Student: A phenylalanine sits in a loop at this site, against the nanobody's framework. The target is an ACB domain-containing protein: MSDPASTGNSDFIKAAADVKNLATKPNNEELLQLYALFKQSISGDNTSACPGMFDLQGKAKWSAWEKVKGTSKEDAQAQYIALVKQLQGKN

The starting nanobody, numbered sequentially like the target, is: QWQLVESGGGLVQAGGSLRLSCTASGFTVSNYINAWYRQTAGNEREWVAFITPGGITDYAKSVKGRFTISRDNAKNTVYLQMNSLKPEDTAVYYCATDRGFLDSPSKLHWGQGTPVTVSS

Modelled complex:
Amino acid sequence: MSDPASTGNSDFIKAAADVKNLATKPNNEELLQLYALFKQSISGDNTSACPGMFDLQGKAKWSAWEKVKGTSKEDAQAQYIALVKQLQGKN
Amino acid sequence: QWQLVESGGGLVQAGGSLRLSCTASGFTVSNYINAWYRQTAGNEREWVAFITPGGITDYAKSVKGRFTISRDNAKNTVYLQMNSLKPEDTAVYYCATDRGFLDSPSKLHWGQGTPVTVSS
């Protein structure tokens, strides 16, 4: 189970907590972006198996994470923080 | 009522092209994950392609480079452009939409299917 605290990045840890308190629920596109950057921030490049054929949500998550392959954990953390700030401003 | 209606299927010669349409009613198709599946005689349905609200796409290995999924939001319609068709592409093609959001279980809503026959 992935834990933001494992990064040692206090701004990222705060952003991961703040995303749970957004005034407006993110849409599906925003949720995919949040998911992909979160996974890249903690785990790095996607090495997981692609989900089964009827799990479209899983396939979409897998593909979104795959698309950010090559982004360093630190850069992904910065992009995640920026995205959460942007979503906080949409209110 | 959520409905998905496929059209554009038919008979085409190998090497040819066909464009399938899937028109949604009762909901806005661009808010959800949309996909094409196909079913050959005697087999289970297999996934062909998907498109997300943000436009992320992916394809089954057997069709990558030949098929393109796209969406026209104004027409509430998802397309499958099928080029360089082969006899093994012969199947009934189904449009599907995942009614769930990313934080809920998947629940696929299906169209009725449109048959495609590729002759050699």

Tutor: Every structure and outcome here is computed, not measured.

Student: Is S104→F, in CDR3, an upgrade over the starting design?

Tutor: No, it's a predicted downgrade. Either residue hydrogen-bonds to target Q57 through its backbone. The ring adds no contact, but that leaves the loss unexplained.

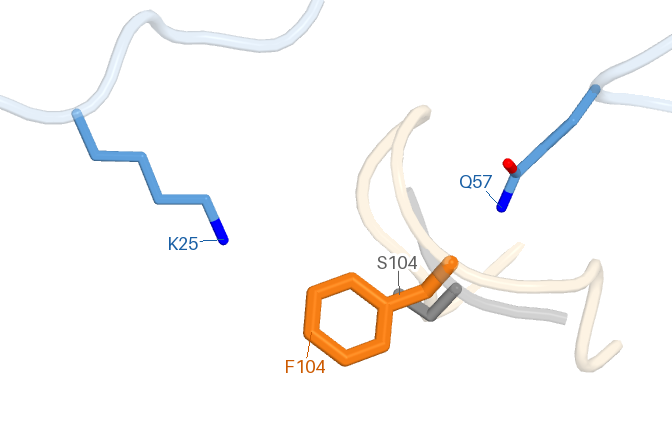
S104→F near target K25 and Q57, with the old side chain gray, the new one orange and target residues blue. Throughout, dashed lines are the polar contacts of just the one model drawn; only those that persist from model to model count as bonds in the text.

Student: Do Y32→L in CDR1 and L108→W in CDR3 damage the interface?

Tutor: No, predicted binding holds, so we keep the starting design. Binder position 32 loses only a faint touch on target N28, and tryptophan covers target F54 and L56 as leucine does.

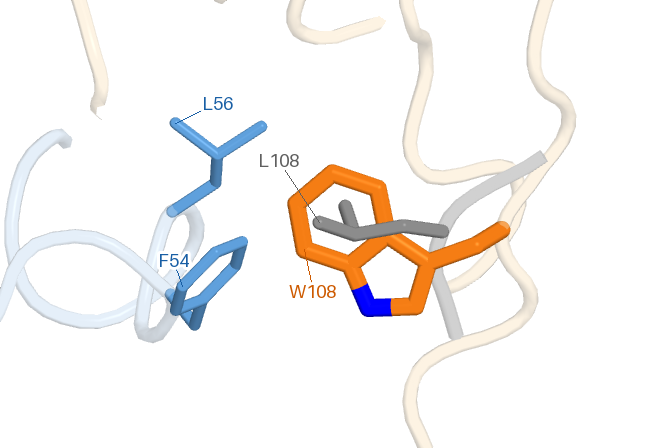
L108→W beside target F54 and L56.

Student: Are N31→S and I33→Y, in CDR1, beneficial, detrimental or neutral?

Tutor: Strongly detrimental in the prediction, which cannot place the binder reliably. Originally, binder N31 makes a backbone hydrogen bond with target N28, and I33 rests against target L56 and A60. Tyrosine may be too bulky there, though neither mutation is isolated.

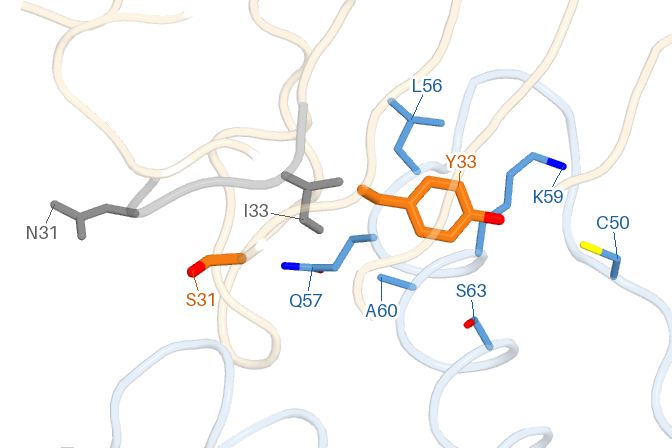
I33→Y and N31→S with target L56, Q57, K59 and A60.

Student: What does F101→R, in CDR3, do to affinity?

Tutor: It raises predicted affinity, giving a new running best. Phenylalanine leans on target N28, whereas arginine lies along target K25, hydrogen-bonds to P26's backbone and bonds through its own backbone to Q57. Binder L102 also gains a backbone bond to target N28. These bonds probably outweigh the neighbouring positive charges and binder D103's lost salt bridge to target K25.

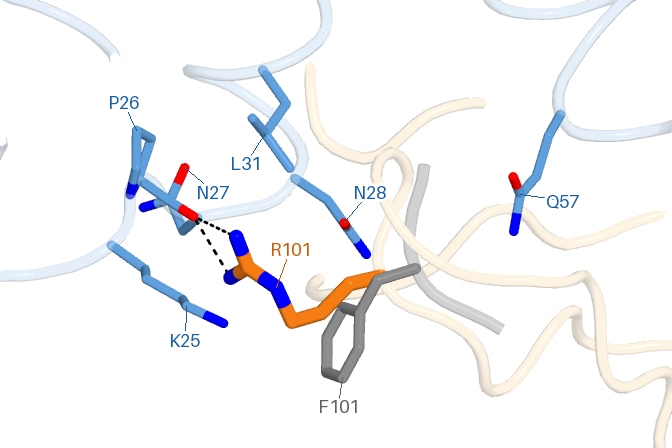
F101→R among target K25, P26, N28 and Q57.

Student: Would R101→E with L108→Y tighten or loosen the grip?

Tutor: Loosen it, as modelled. Glutamate forms a salt bridge with target K25 but gives up the P26 bond, and binder L102 loses contacts with target N28 and K61. Tyrosine's new hydrogen bonds to the backbone of target F54 and L56 apparently don't compensate.

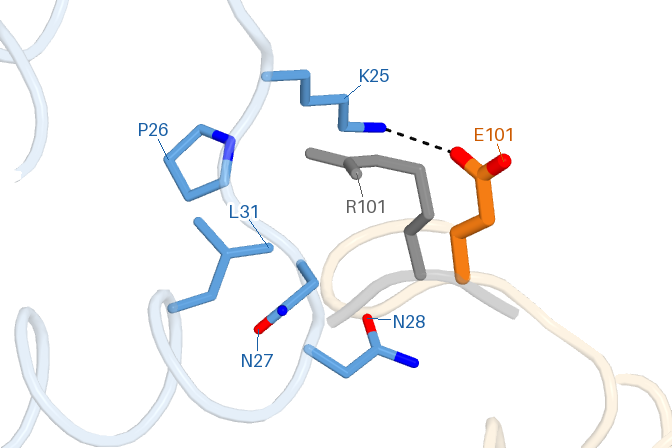
R101→E near target K25, P26 and N28.

Student: Is G54→L in CDR2, with R99→L in CDR3, an upgrade over the running best?

Tutor: Yes, it's a predicted upgrade, and both carry forward. Glycine only grazes target E29, while leucine lies against E29, L32 and Q33 on that helix. Binder position 99 has no lasting contact either way, so the added packing is the likelier cause, though unproven.

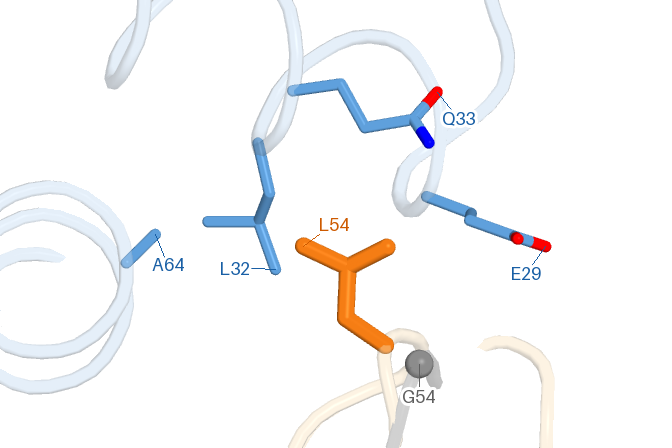
G54→L beside target E29, L32 and Q33.

Student: Do P53→S and D58→N, in CDR2, harm the interface?

Tutor: Yes, binding is expected to suffer. Proline rests on target N28 and E29. Serine bonds to E29's backbone but leaves N28, as does binder G100, while asparagine gains a hydrogen bond to target S63. Proline's shape and rigidity may matter more than extra bonds.

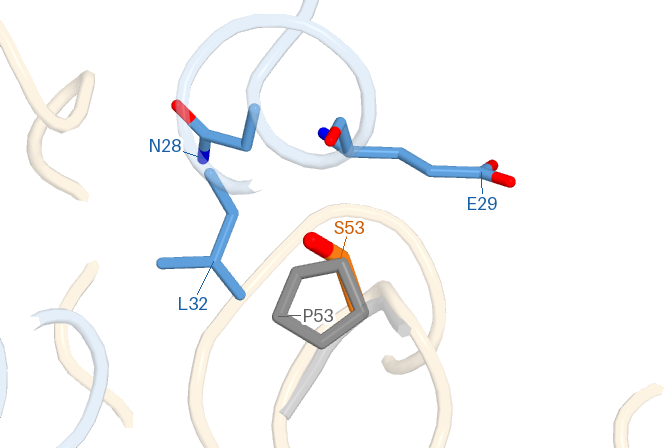
P53→S with target N28, E29 and L32.

Student: Which label fits P105→R, in CDR3?

Tutor: Neutral, by prediction, so it isn't kept. Both residues merely brush target Q57.

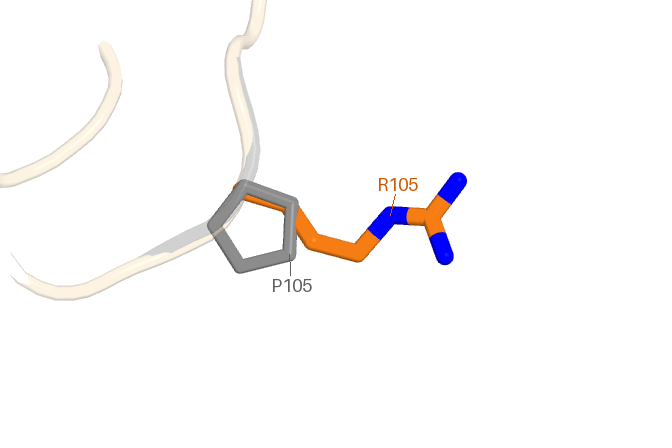
P105→R, with no target residue close enough to draw.

Student: What do I33→V and R101→S do to affinity?

Tutor: Nothing meaningful; computed affinity holds steady and the running best stays. Valine keeps target L56 and A60 but loses Q57. Serine trades the target P26 bond for one to K25, and binder D98 gains a bond to target Q57. Gains and losses may cancel.

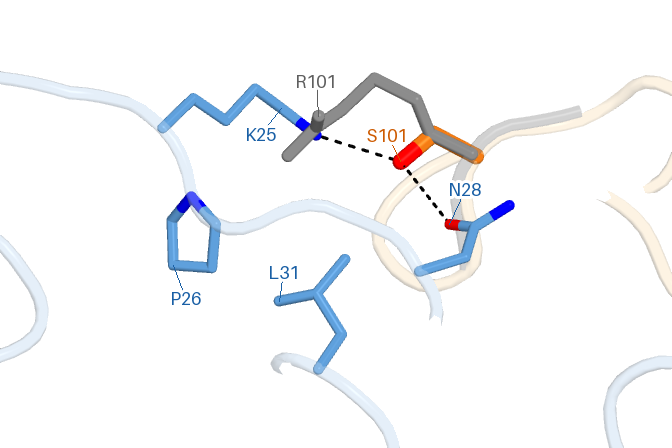
R101→S near target K25 and P26.

Student: Would I33→Y with R101→G tighten or loosen the grip?

Tutor: Loosen it greatly, with no dependable binding arrangement predicted. Glycine removes the side chain that reaches target K25 and P26. Both designs carrying Y33 fare this way, suggesting crowding near target L56 and A60, though each has a second mutation.

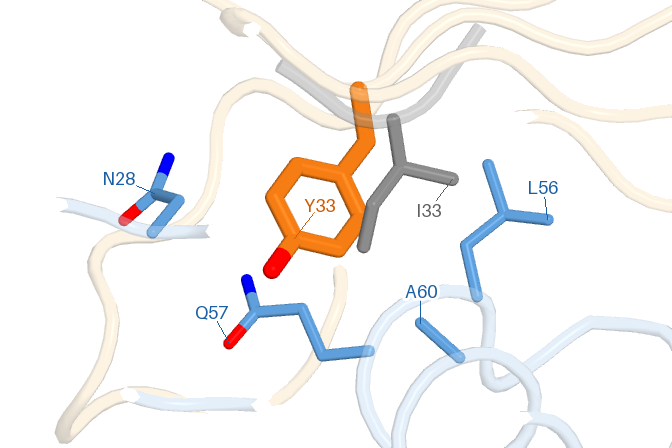
I33→Y among target N28, L56, Q57 and A60.

Student: Is T52→V in CDR2, with R101→D, an upgrade?

Tutor: No, it's a modelled downgrade. Valine keeps threonine's contact with target A60 and adds target L32. Aspartate, like glutamate, pairs with target K25 but loses the P26 bond, so matching that lysine's charge seems insufficient.

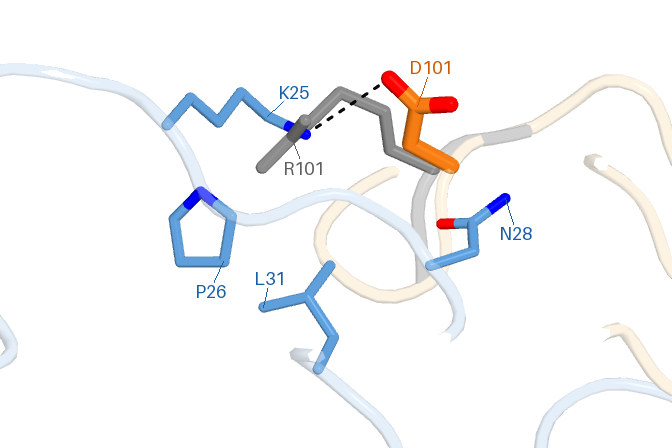
R101→D near target K25 and P26.

Student: Does L108→M damage the interface?

Tutor: No, predicted binding holds, and the running best is unchanged. Leucine now only skims target F54 and L56. Methionine settles onto that L56, but binder W110 loses target F54, perhaps an even trade.

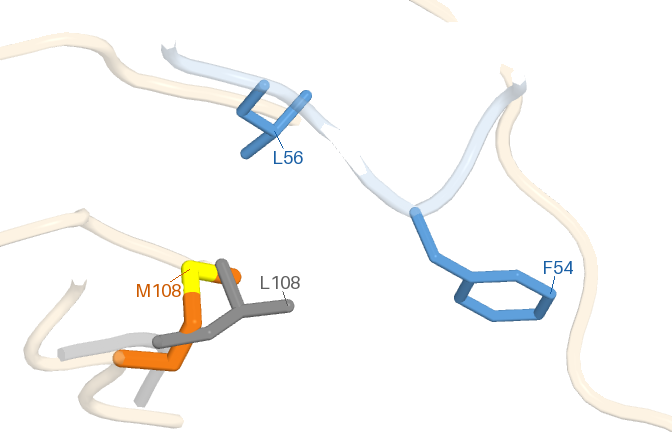
L108→M beside target F54 and L56.

Student: How would you label R101→F with L102→K?

Tutor: Severely detrimental, with no trustworthy complex predicted. Binder L102 nestles among target N28, L31, L32, Q57 and K61, where burying a charge is probably costly. The starting design accommodates F101, so suspicion falls mainly on lysine, although arginine's contacts go too.

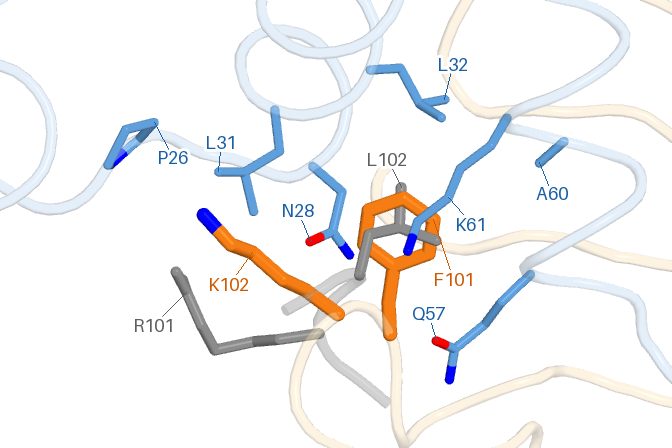
L102→K and R101→F with target N28, L31, L32, Q57 and K61.

Student: What do R101→L and D103→W do to affinity?

Tutor: They lower predicted affinity sharply. Leucine loses target K25 and P26. Tryptophan keeps aspartate's contact with target L31 and adds Y35 and K61, but binder G100 and L102 lose backbone bonds to target N28 and K61, respectively. The pair may displace CDR3.

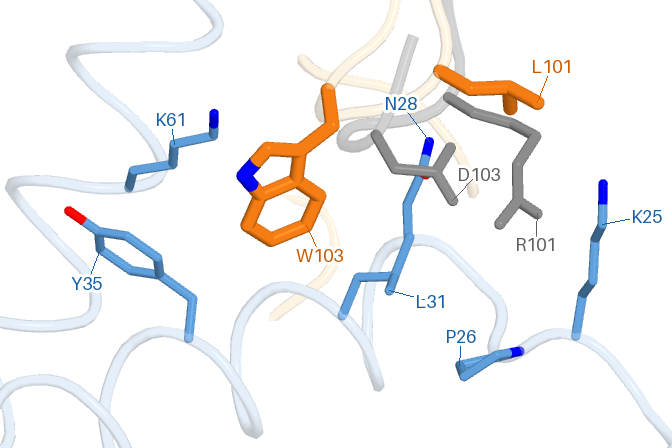
R101→L and D103→W with target K25, P26, L31, Y35 and K61.

Student: Would L54→I with R101→Y tighten or loosen the grip?

Tutor: Loosen it considerably, the prediction says. Isoleucine keeps target E29 and L32 but drops Q33. Tyrosine retains the bonds to target P26 and Q57 and adds contact with N27 and L31. These contacts don't explain so large a loss.

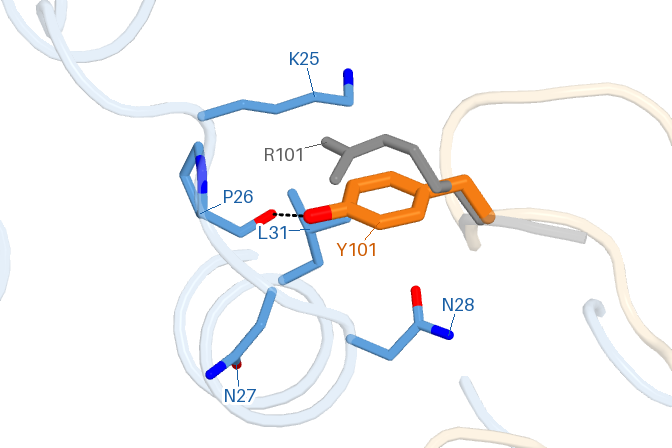
R101→Y among target K25, P26, N27 and L31.

Student: Are D98→N and L102→S, in CDR3, an upgrade?

Tutor: No, this round is a large predicted downgrade. Binder position 98 hardly meets the target either way. Serine hydrogen-bonds to target N28 and still touches L31 and L32, but loses Q57 and K61. It is probably too small and polar to replace leucine.

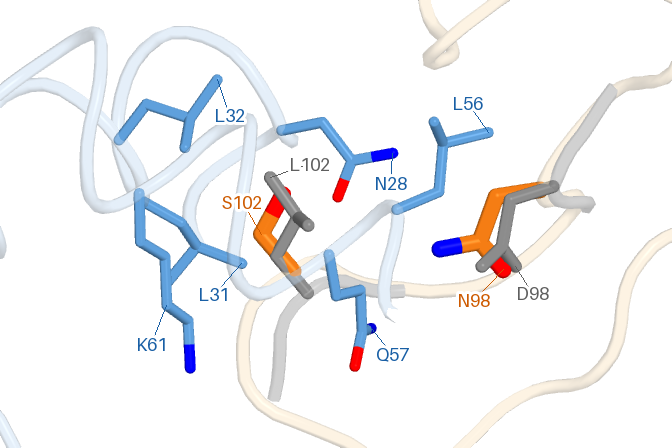
L102→S and D98→N with target N28, L31, L32, L56, Q57 and K61.

Student: Do Y32→W and G100→S damage the interface?

Tutor: No, they're expected to benefit binding, and both are kept. In CDR3, serine preserves glycine's backbone bond to target N28 and adds a hydrogen bond to Q57. Either ring at binder position 32 only grazes target N28, so the hydroxyl is a plausible cause, though this round doesn't isolate it.

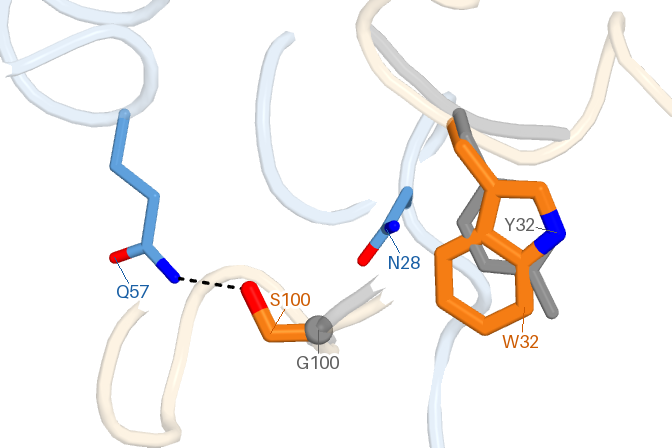
G100→S and Y32→W with target N28 and Q57.

Student: Which design is best overall?

Tutor: The one carrying Y32→W, G54→L, R99→L, G100→S and F101→R. Its interface is confidently modelled, and its predicted binding is far better than the starting design's: QWQLVESGGGLVQAGGSLRLSCTASGFTVSNWINAWYRQTAGNEREWVAFITPLGITDYAKSVKGRFTISRDNAKNTVYLQMNSLKPEDTAVYYCATDLSRLDSPSKLHWGQGTPVTVSS

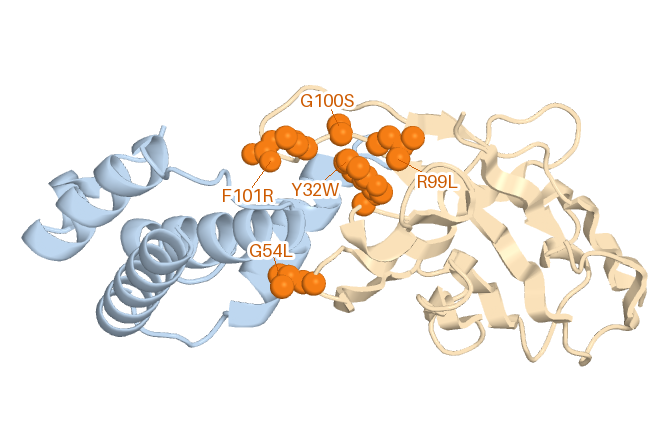
The final complex, with the target pale blue, the binder pale orange and the mutated side chains as orange spheres.

Student: So what does this target want from a binder?

Tutor: The predictions favor leucine at binder position 102, tucked against target L31 and L32, within a CDR3 whose backbone bonds to target N28, Q57 and K61. Serine suits binder position 100. At 101 they favor arginine reaching target P26's backbone, although serine holds level alongside V33.

They also favor hydrophobic cover: binder P53 and L54 on the helix bearing target E29, a compact aliphatic residue at binder position 33 against target L56 and A60, and the unvaried framework aromatics Y37, W47 and W110 around target M53 and F54.

They disfavor phenylalanine at binder position 104. From paired mutations, and so less certainly, they also count against tyrosine at 33, serine at 53, acids, leucine or tyrosine at 101, lysine or serine at 102, and tryptophan at 103.